Designing a nanobody against PqqD

The target was coenzyme PQQ synthesis protein D (PqqD) from Magnetospirillum gryphiswaldense, a small peptide chaperone in the biosynthesis of pyrroloquinoline quinone. The site combined a stretch of beta sheet, its adjoining loops and one face of a neighbouring helix, and the binder was a 126-residue nanobody. All structures and changes in binding described here were computational predictions, and none was checked by experiment.

Target sequence: MPTVTPHSIVDQATGPLAVEVSGEVVLMSLERGHYYGLDDIGSHIWSQVAQPVRVADLVARLAADYDGDPAVIESDVLDLLNRLLDHGLLELRTPPPAG

Starting nanobody: DVQLVESGGGLVQAGGSLRVSCAASGRTSSIYATGWFRQAPGKEREFVAAIRLSGGRTYYADSVKGRFTISRDSAKNTVYLQMNSLKPEDTAVYYCAAQPEYLGFFSAEPEDYDYWGQGTQVTVSS

A model of the two together, with the target as the first chain:
């Protein structure tokens, strides 16, 4: 089962439609037929994965921007990215390691 | 540690209106969004509507857009679903559900909701 780790390289999936409304991103996954929303920090993270990025680098950038505990930021970011992956909103660019 | 209690279900004629309520108690500070799902016999639970507790943004399934209105009374920790122009296909058990905070992520998927009420029956007759 694929999961996002700090060593993963991720970016936005190409299938979902995205529209910004009043500073929030509304996403529609054609594969699942449901829609999702991102605000504040979530919208910022979404913009940062518009191109492939290593998760560890993303976390480091967010920790500098938001003055939070880096371990908490990492845990929260991984939770979000894994949810985005599970819903087909994110792509994993790093091949699975052998074994 | 979060309890959700629905009320206001019942029998109503097609074309009529009904309002259902969801009262939240317990550790409600961890809730990002509260919403409604419904389940007709033999069908999966489907998303109906939700409201984000910060900012008040609302979300609706296409099948109910324009007919249903979700709203919130923060003083009472209560979310309402006003259902107008009801159709027999709206007949279902309506469940209140709450989604925890994930960095501003909203989802219309039931798997992202940790807390569920007991359900309230809405029956729309011809």
């Amino acid at each position: 089962m694929p999961t996002v780790t700090p060593h993963s390289i991720v970016d936005q999936a190409t299938g979902p439609l995205a529209v910004e409304v009043s500073g929030e991103v509304v996403l529609m996954s054609l594969e699942r037929g449901h829609y999702y929303g991102l605000d504040d920090i979530g919208s910022h993270i979404w913009s940062q994965v518009a191109q492939p990025v290593r998760v560890a680098d993303l976390v480091a950038r967010l920790a500098a921007d938001y003055d939070g505990d880096p371990a908490v930021i990492e845990s929260d970011v991984l939770d979000l990215l894994n949810r985005l992956l599970d819903h087909g909103l994110l792509e994993l660019r790093t091949p699975p390691p052998a074994g | 540690d979060v309890q959700l209690v629905e009320s206001g279900g019942g029998l109503v004629q097609a074309g009529g209106s009904l309002r259902v309520s969801c009262a939240a108690s317990g550790r409600t500070s961890s809730i990002y969004a509260t919403g409604w799902f419904r389940q007709a016999p033999g069908k999966e639970r489907e998303f109906v509507a939700a409201i984000r507790l910060s900012g008040g943004r609302t979300y609706y399934a296409d099948s109910v857009k324009g007919r249903f209105t979700i709203s919130r009374d923060s003083a009472k920790n209560t979310v309402y679903l006003q259902m107008n122009s009801l159709k027999p296909e709206d007949t279902a058990v309506y469940y209140c559900a709450a989604q925890p905070e994930y960095l501003g992520f909203f989802s219309a998927e039931p798997e992202d909701y940790d807390y569920w009420g007991q359900g309230t029956q809405v029956t729309v007759s011809s």

Residues were numbered sequentially along each chain, with no antibody scheme. In the starting model, CDR3 ran alongside the target strand, with the backbones of binder Gly104 and Phe106 hydrogen-bonded to those of target Asp39 and Gly37. Binder Phe105 lay between strand and helix, against target Tyr36, Leu38, Leu80, Arg83, Leu84 and His87. From CDR2, Arg52 and Arg57 formed salt bridges with target Glu24. A script chose the substitutions, making each candidate from the working design, meaning the best sequence up to that point.

The first candidate combined Y102R and E109K in CDR3, and its predicted affinity was far lower than that of the start. Binder Tyr102 had lain against target Arg83 and hydrogen-bonded to it, while binder Glu109 had hydrogen-bonded to target His34 and Tyr36. The variant could not be placed reliably on the target. Both substitutions brought positive charge toward a surface bearing arginine and histidine, a plausible cause, though their effects could not be separated.

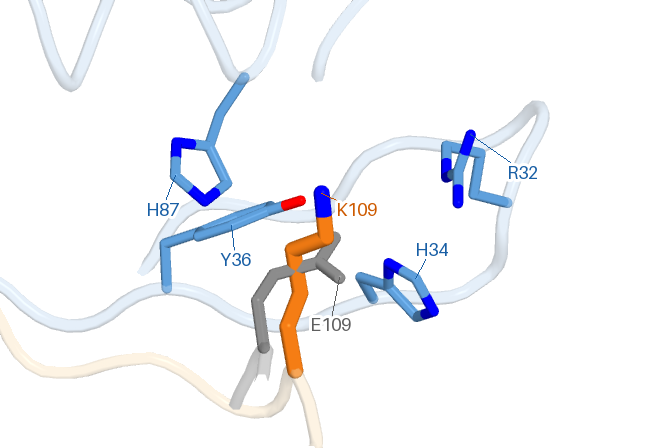
E109K is shown with target Arg32, His34, Tyr36 and His87, with the old side chain gray, the new one orange and target residues blue. Each close-up shows one of several predicted models, with close polar atoms joined by dashes; some don't hold up in repeat predictions, and the text doesn't count them.

Q99L with Y102T, also in CDR3, ranked better and became the working design. Position 99 made no lasting contact with the target as either glutamine or leucine. Binder Thr102 gave up the tyrosine's hydrogen bond to target Arg83 but rested against Asp79, Leu80 and Arg83 along the helix. A short, branched side chain may have fitted that surface more closely, although an indirect contribution from binder Leu99 was also possible.

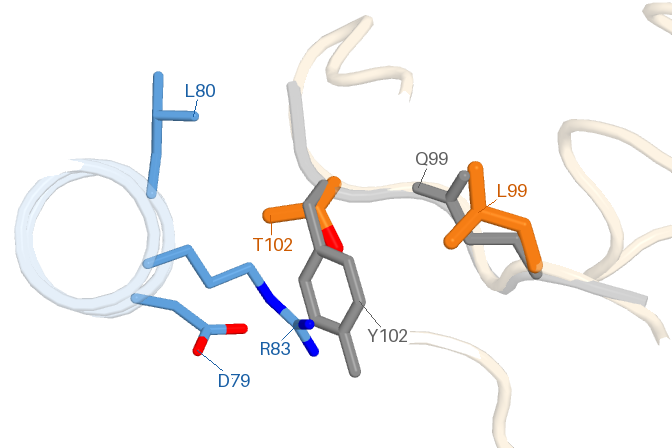
Y102T and Q99L are shown with target Asp79, Leu80 and Arg83.

G104E came out far behind in the prediction. Binder Gly104 had made a main-chain hydrogen bond with target Asp39, and with glutamate there no dependable complex emerged. The substitution put an acid beside an acid and added a side chain where the backbones met, and either could have disturbed the pairing.

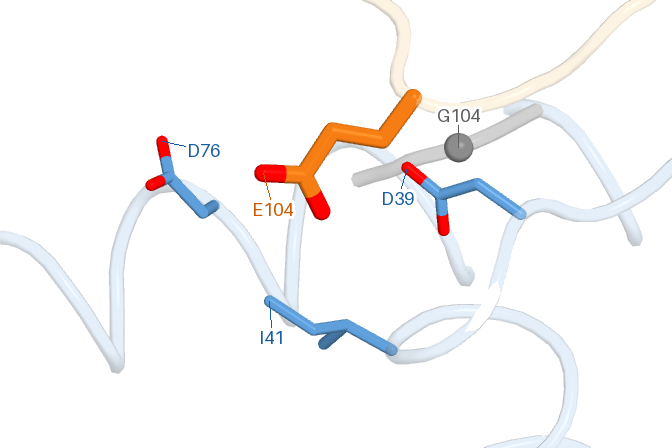
G104E is shown with target Asp39, Ile41 and Asp76.

F106P was predicted to weaken binding greatly. Binder Phe106 had covered target Gly37 and paired with its backbone, whereas the proline variant had no well-defined binding mode. Proline lacks an amide hydrogen and restricts the main chain, so it probably could not sustain this strand-like pairing, and it also removed the aromatic ring.

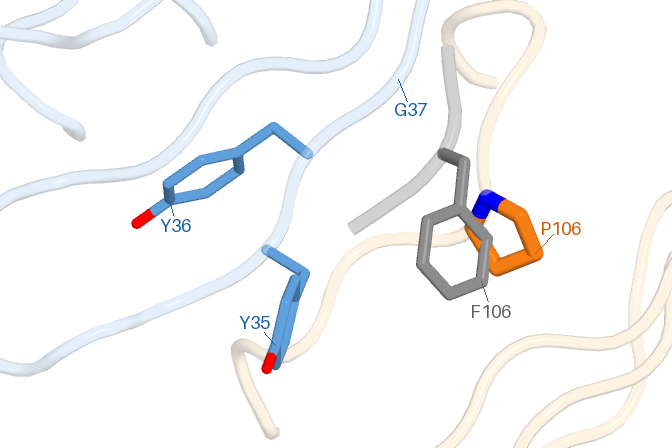
F106P is laid onto the earlier design's pose, beside target Tyr35, Tyr36 and Gly37.

D112N, late in CDR3, ranked far worse. Binder Asp112 had formed a salt bridge with target Arg83 and had touched and hydrogen-bonded to target His87. With asparagine, the position of the nanobody became uncertain. Since the two side chains are nearly the same size, the loss of negative charge beside the target arginine was the likeliest explanation.

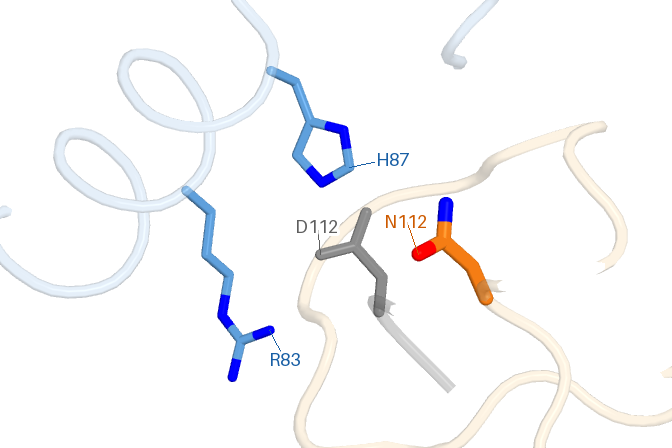
D112N is shown with target Arg83 and His87.

With F105R, predicted affinity was much lower. The binder's phenyl ring had occupied the largely hydrophobic pocket lined by target Tyr36, Leu38, Leu80 and Leu84, and the variant gave no convincing complex. Arginine would presumably have had to bury its charge among those residues, close to the like charge of target Arg83.

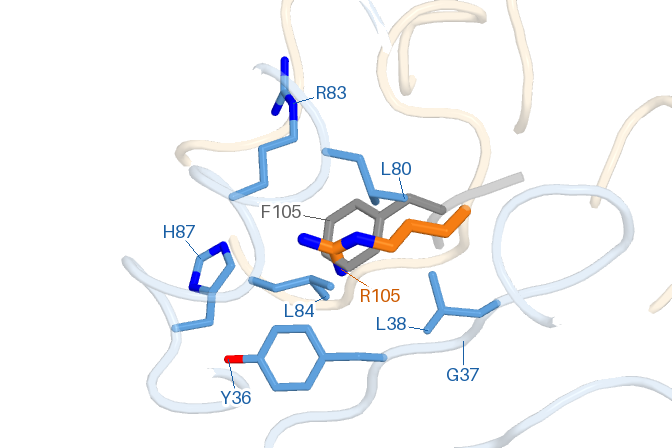
F105R is overlaid on the earlier design's pose, among target Tyr36, Leu38, Leu80, Arg83, Leu84 and His87.

G104L ranked far below the working design. No reliable arrangement replaced the one in which binder Gly104 had paired with the backbone of target Asp39. Because leucine is neutral, charge repulsion could not be the whole difficulty at this position. Added bulk, or the loss of glycine's backbone freedom, seemed to matter too.

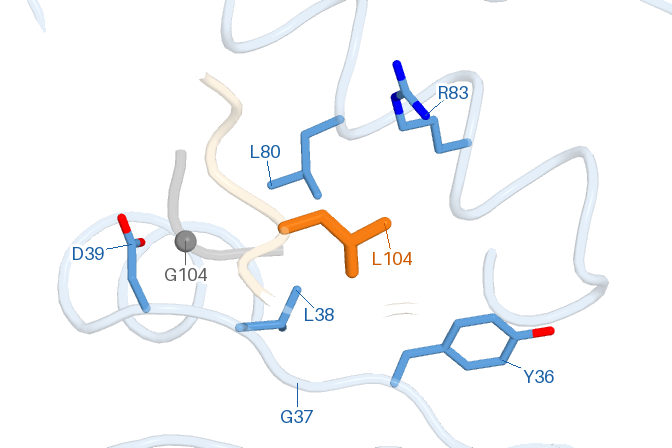
G104L is shown with target Tyr36, Gly37, Leu38, Asp39, Leu80 and Arg83.

The pair G104Y and E109D came out behind in the prediction. Binder Tyr104 kept the backbone bond to target Asp39 and spread over target Ile41, Gly42, Ile45, Asp76 and Leu80, so a large residue could be accommodated, and binder Phe105 gained contact with target Leu89. However, the shorter Asp109 lost the glutamate's hydrogen bonds to target His34 and Tyr36. Binder Tyr32 and Arg52 also lost their polar links to target Asp39, and binder Thr102 left target Asp79. The new packing apparently did not repay these losses, though neither substitution could be blamed alone.

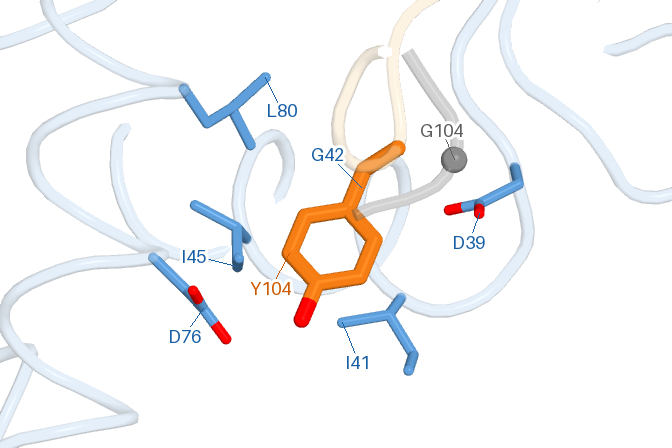
G104Y is shown with target Asp39, Ile41, Gly42, Ile45, Asp76 and Leu80.

Together, S107F and E109F were predicted to weaken binding severely. Binder Ser107 had sat against target Tyr36, and binder Glu109 had hydrogen-bonded to that tyrosine and to target His34. The variant found no clear seat on the target. Phenyl rings could not make those hydrogen bonds and may also have crowded the strand.

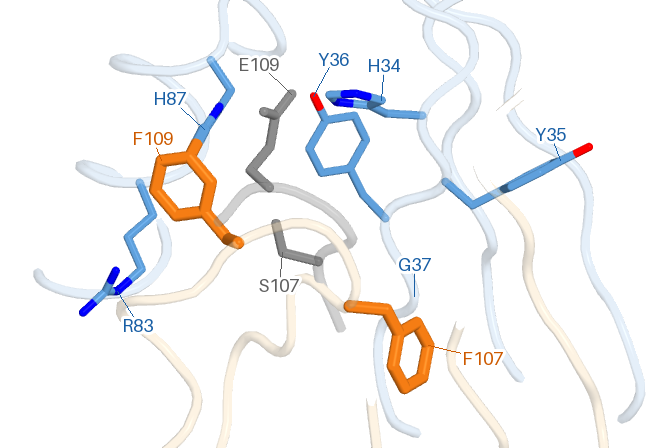
S107F and E109F are shown with target His34, Tyr35, Tyr36, Gly37, Arg83 and His87.

L103G came out ahead in the prediction and was carried forward. Binder Leu103 had nestled against target Ile41, Asp76, Val77 and Leu80 and bonded to the backbone of target Gly42, whereas glycine only grazed target Asp39. Binder Tyr32 and Arg52 also let go of that aspartate, and binder Thr102 of target Asp79. In exchange, Thr102 gained a backbone hydrogen bond to target Arg83, binder Phe105 reached target Leu89, and binder Glu109 formed a salt bridge with target Arg32. The local contacts alone would have suggested a loss, but a more flexible loop may have let the rest of CDR3 settle better.

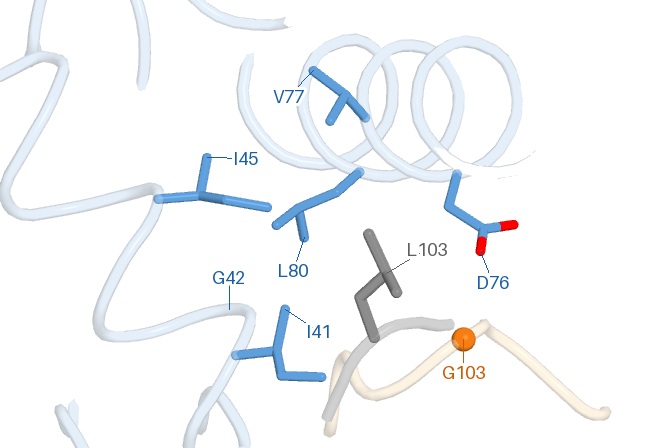
L103G is shown with target Ile41, Gly42, Ile45, Asp76, Val77 and Leu80.

R57K in CDR2 with S107T in CDR3 ranked far worse than this new working design. Binder Lys57 kept the salt bridge to target Glu24 but lacked the arginine's packing against it, and binder Thr107 still touched target Tyr36. Binder Glu109 gained contact with that tyrosine, while binder Ala108, Pro110 and Asp112 lost their packing against target Tyr35, His34 and His87, respectively. The loop may have shifted, but such modest changes did not fully explain so large a drop.

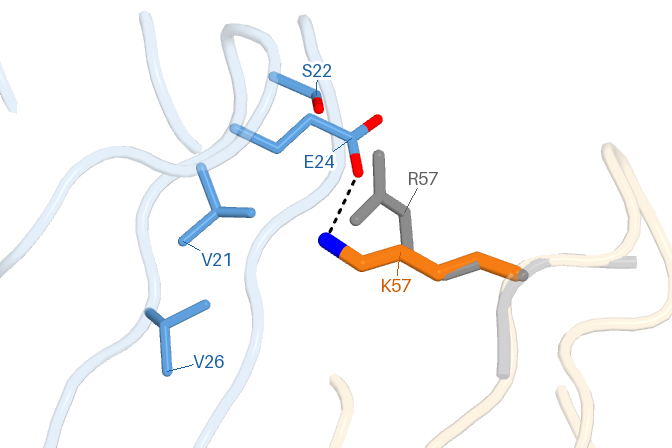
R57K is shown with target Val21, Ser22, Glu24 and Val26.

Predicted affinity was far lower for R52K combined with F106Y. Binder Arg52 had formed a salt bridge with target Glu24, and binder Phe106 had lain over target Gly37. No trustworthy complex was obtained for the variant. Lysine has less reach than arginine and tyrosine adds a hydroxyl that needs room and a partner, but which difference mattered remained unresolved.

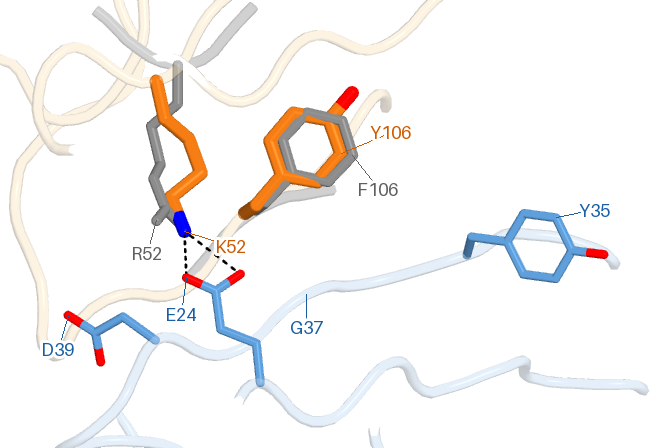
R52K and F106Y are shown with target Glu24, Tyr35, Gly37 and Asp39.

G104E, now made next to binder Gly103, again ranked far worse. This time the complex could be interpreted. The backbone hydrogen bond to target Asp39 was gone, and binder Glu104 pressed against that residue with the negative charges close together. Binder Pro110 also lost contact with target His34. The model supported the idea that glutamate both disrupted the pairing and introduced repulsion.

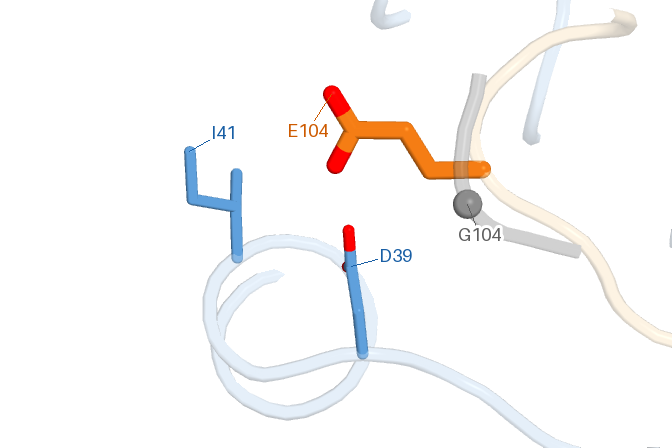
G104E is shown with target Asp39 and Ile41.

F105S fell far behind in the prediction. Binder Phe105 had been surrounded by the target's pocket residues, now including Leu89, and the serine variant could not be positioned with any certainty. A small polar side chain would probably have left that hydrophobic space unfilled.

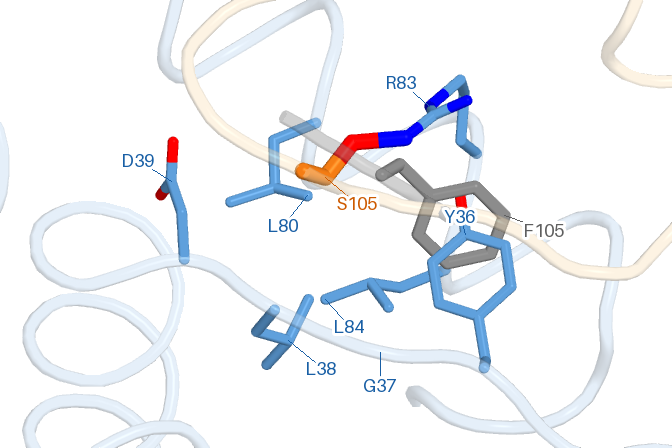
F105S is shown with target Tyr36, Gly37, Leu38, Asp39, Leu80, Arg83 and Leu84.

A108T, in CDR3, was predicted to strengthen binding and joined the working design. Binder Ala108 had already rested against target Tyr35 and paired with its backbone. Threonine preserved both interactions and added hydrogen bonds to target His34 and to the main chain of Tyr35. Nearby, binder Glu109 gained packing against target Tyr36, while binder Pro110 drew away from target His34. The benefit most likely came from placing a hydroxyl within reach of polar partners without upsetting the existing pairing.

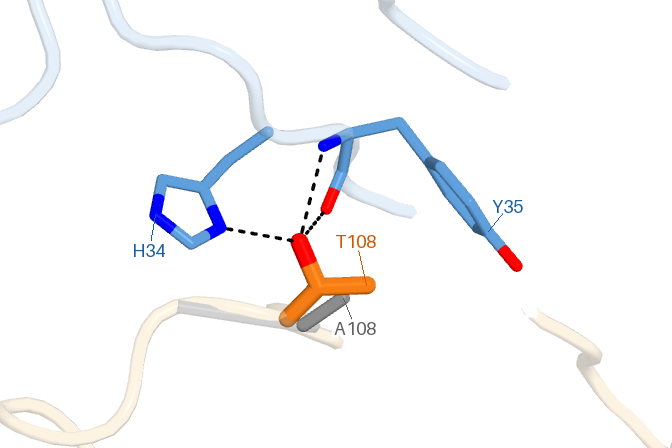
A108T is shown with target His34 and Tyr35.

On the Thr108 background, G104E gave a lower predicted affinity. Binder Glu104 touched target Asp39 but again lacked the backbone hydrogen bond that glycine had made. The penalty was less severe than before, perhaps because the loop was better anchored further along the strand.

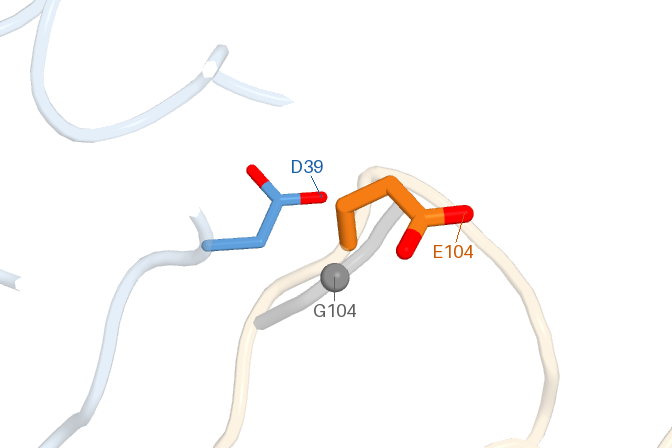
G104E is shown beside target Asp39.

G103L, which restored the original leucine, ranked worse. Where glycine had merely brushed target Asp39, binder Leu103 contacted target Asp76, Val77 and Leu80. Binder Thr102 regained its packing on target Asp79 and Leu80, and binder Asp112 recovered a salt bridge to target Arg83 that the working design lacked. Against that, hydrogen bonds involving backbone atoms were lost from binder Arg57, Tyr60 and Thr102 to target Val21, Tyr35 and Arg83, respectively. Closer packing on the helix seemed to come at the expense of the fit elsewhere.

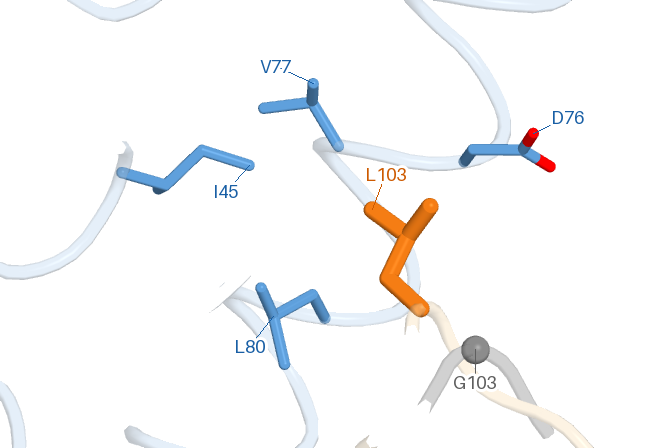
G103L is shown with target Ile45, Asp76, Val77 and Leu80.

T108N was predicted to weaken binding. Binder Asn108 retained most of the threonine's interactions with target His34 and Tyr35 and added packing against the histidine, but its backbone no longer hydrogen-bonded to that residue. That loss may have accounted for the result, along with the greater preference of beta-branched threonine for an extended main chain.

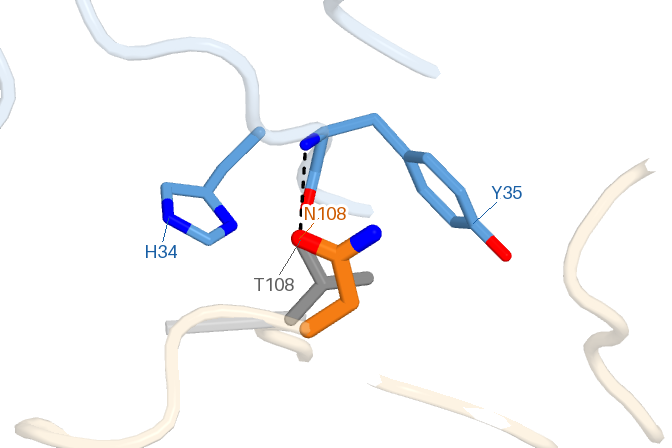
T108N is shown with target His34 and Tyr35.

Y59R in CDR2 with F105A in CDR3 came out far behind in the prediction. Binder Tyr59 had made only glancing contact with target Tyr35, whereas binder Phe105 had filled the pocket between strand and helix. The variant yielded no credible bound structure. Removal of the phenyl ring was the likelier cause, given the other substitutions at 105, but Y59R was never tested alone.

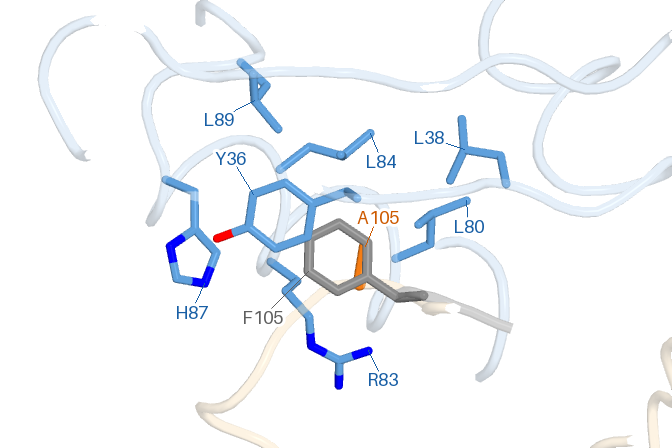
F105A is shown with target Tyr36, Leu38, Leu80, Arg83, Leu84, His87 and Leu89.

The best design overall was the candidate that introduced A108T, carrying Q99L, Y102T, L103G and A108T together. It ranked far better than the starting nanobody, and its interface was predicted with confidence.

Final nanobody: DVQLVESGGGLVQAGGSLRVSCAASGRTSSIYATGWFRQAPGKEREFVAAIRLSGGRTYYADSVKGRFTISRDSAKNTVYLQMNSLKPEDTAVYYCAALPETGGFFSTEPEDYDYWGQGTQVTVSS

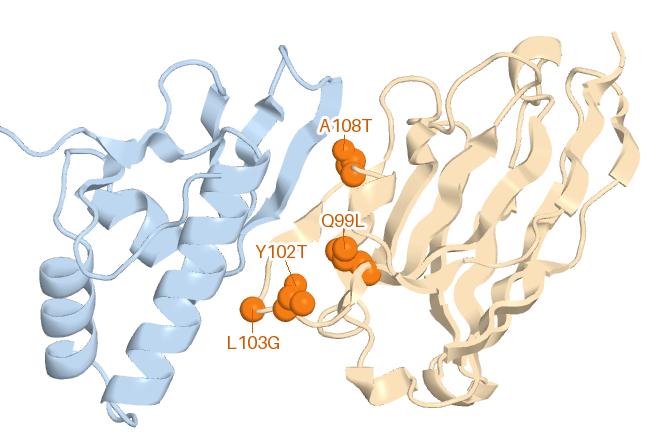
The whole final complex is shown with the target in pale blue, the binder in pale orange and the side chains that differ from the start as orange spheres.

The predictions favored a CDR3 that paired its backbone with the target strand and the loop just beyond it, through binder positions 104, 106 and 108 opposite target Asp39, Gly37 and Tyr35. They favored phenylalanine at 105 to fill the hydrophobic pocket, glycine at 104 over every replacement tried, and threonine at 108 for hydrogen bonds to target His34 and Tyr35. Glycine beat leucine at binder position 103 in both directions of the exchange, despite touching less of the target. Binder Thr102 suited the helix, though its benefit was never separated from that of Leu99.

Around this core, the preferred designs matched the target's charges, with binder Glu109 and Asp112 facing target Arg32, His34, Arg83 and His87, and binder Arg52 and Arg57 facing target Glu24. Of these binder residues only Asp112 was tested alone, so the case for the others, as for the small Ser107, rested on paired substitutions and modelled contacts. The predictions argued against a charged or small residue at 105, proline at 106, an acidic or bulky side chain at 104, and removing or reversing the negative charge that faced the target's arginines and histidines.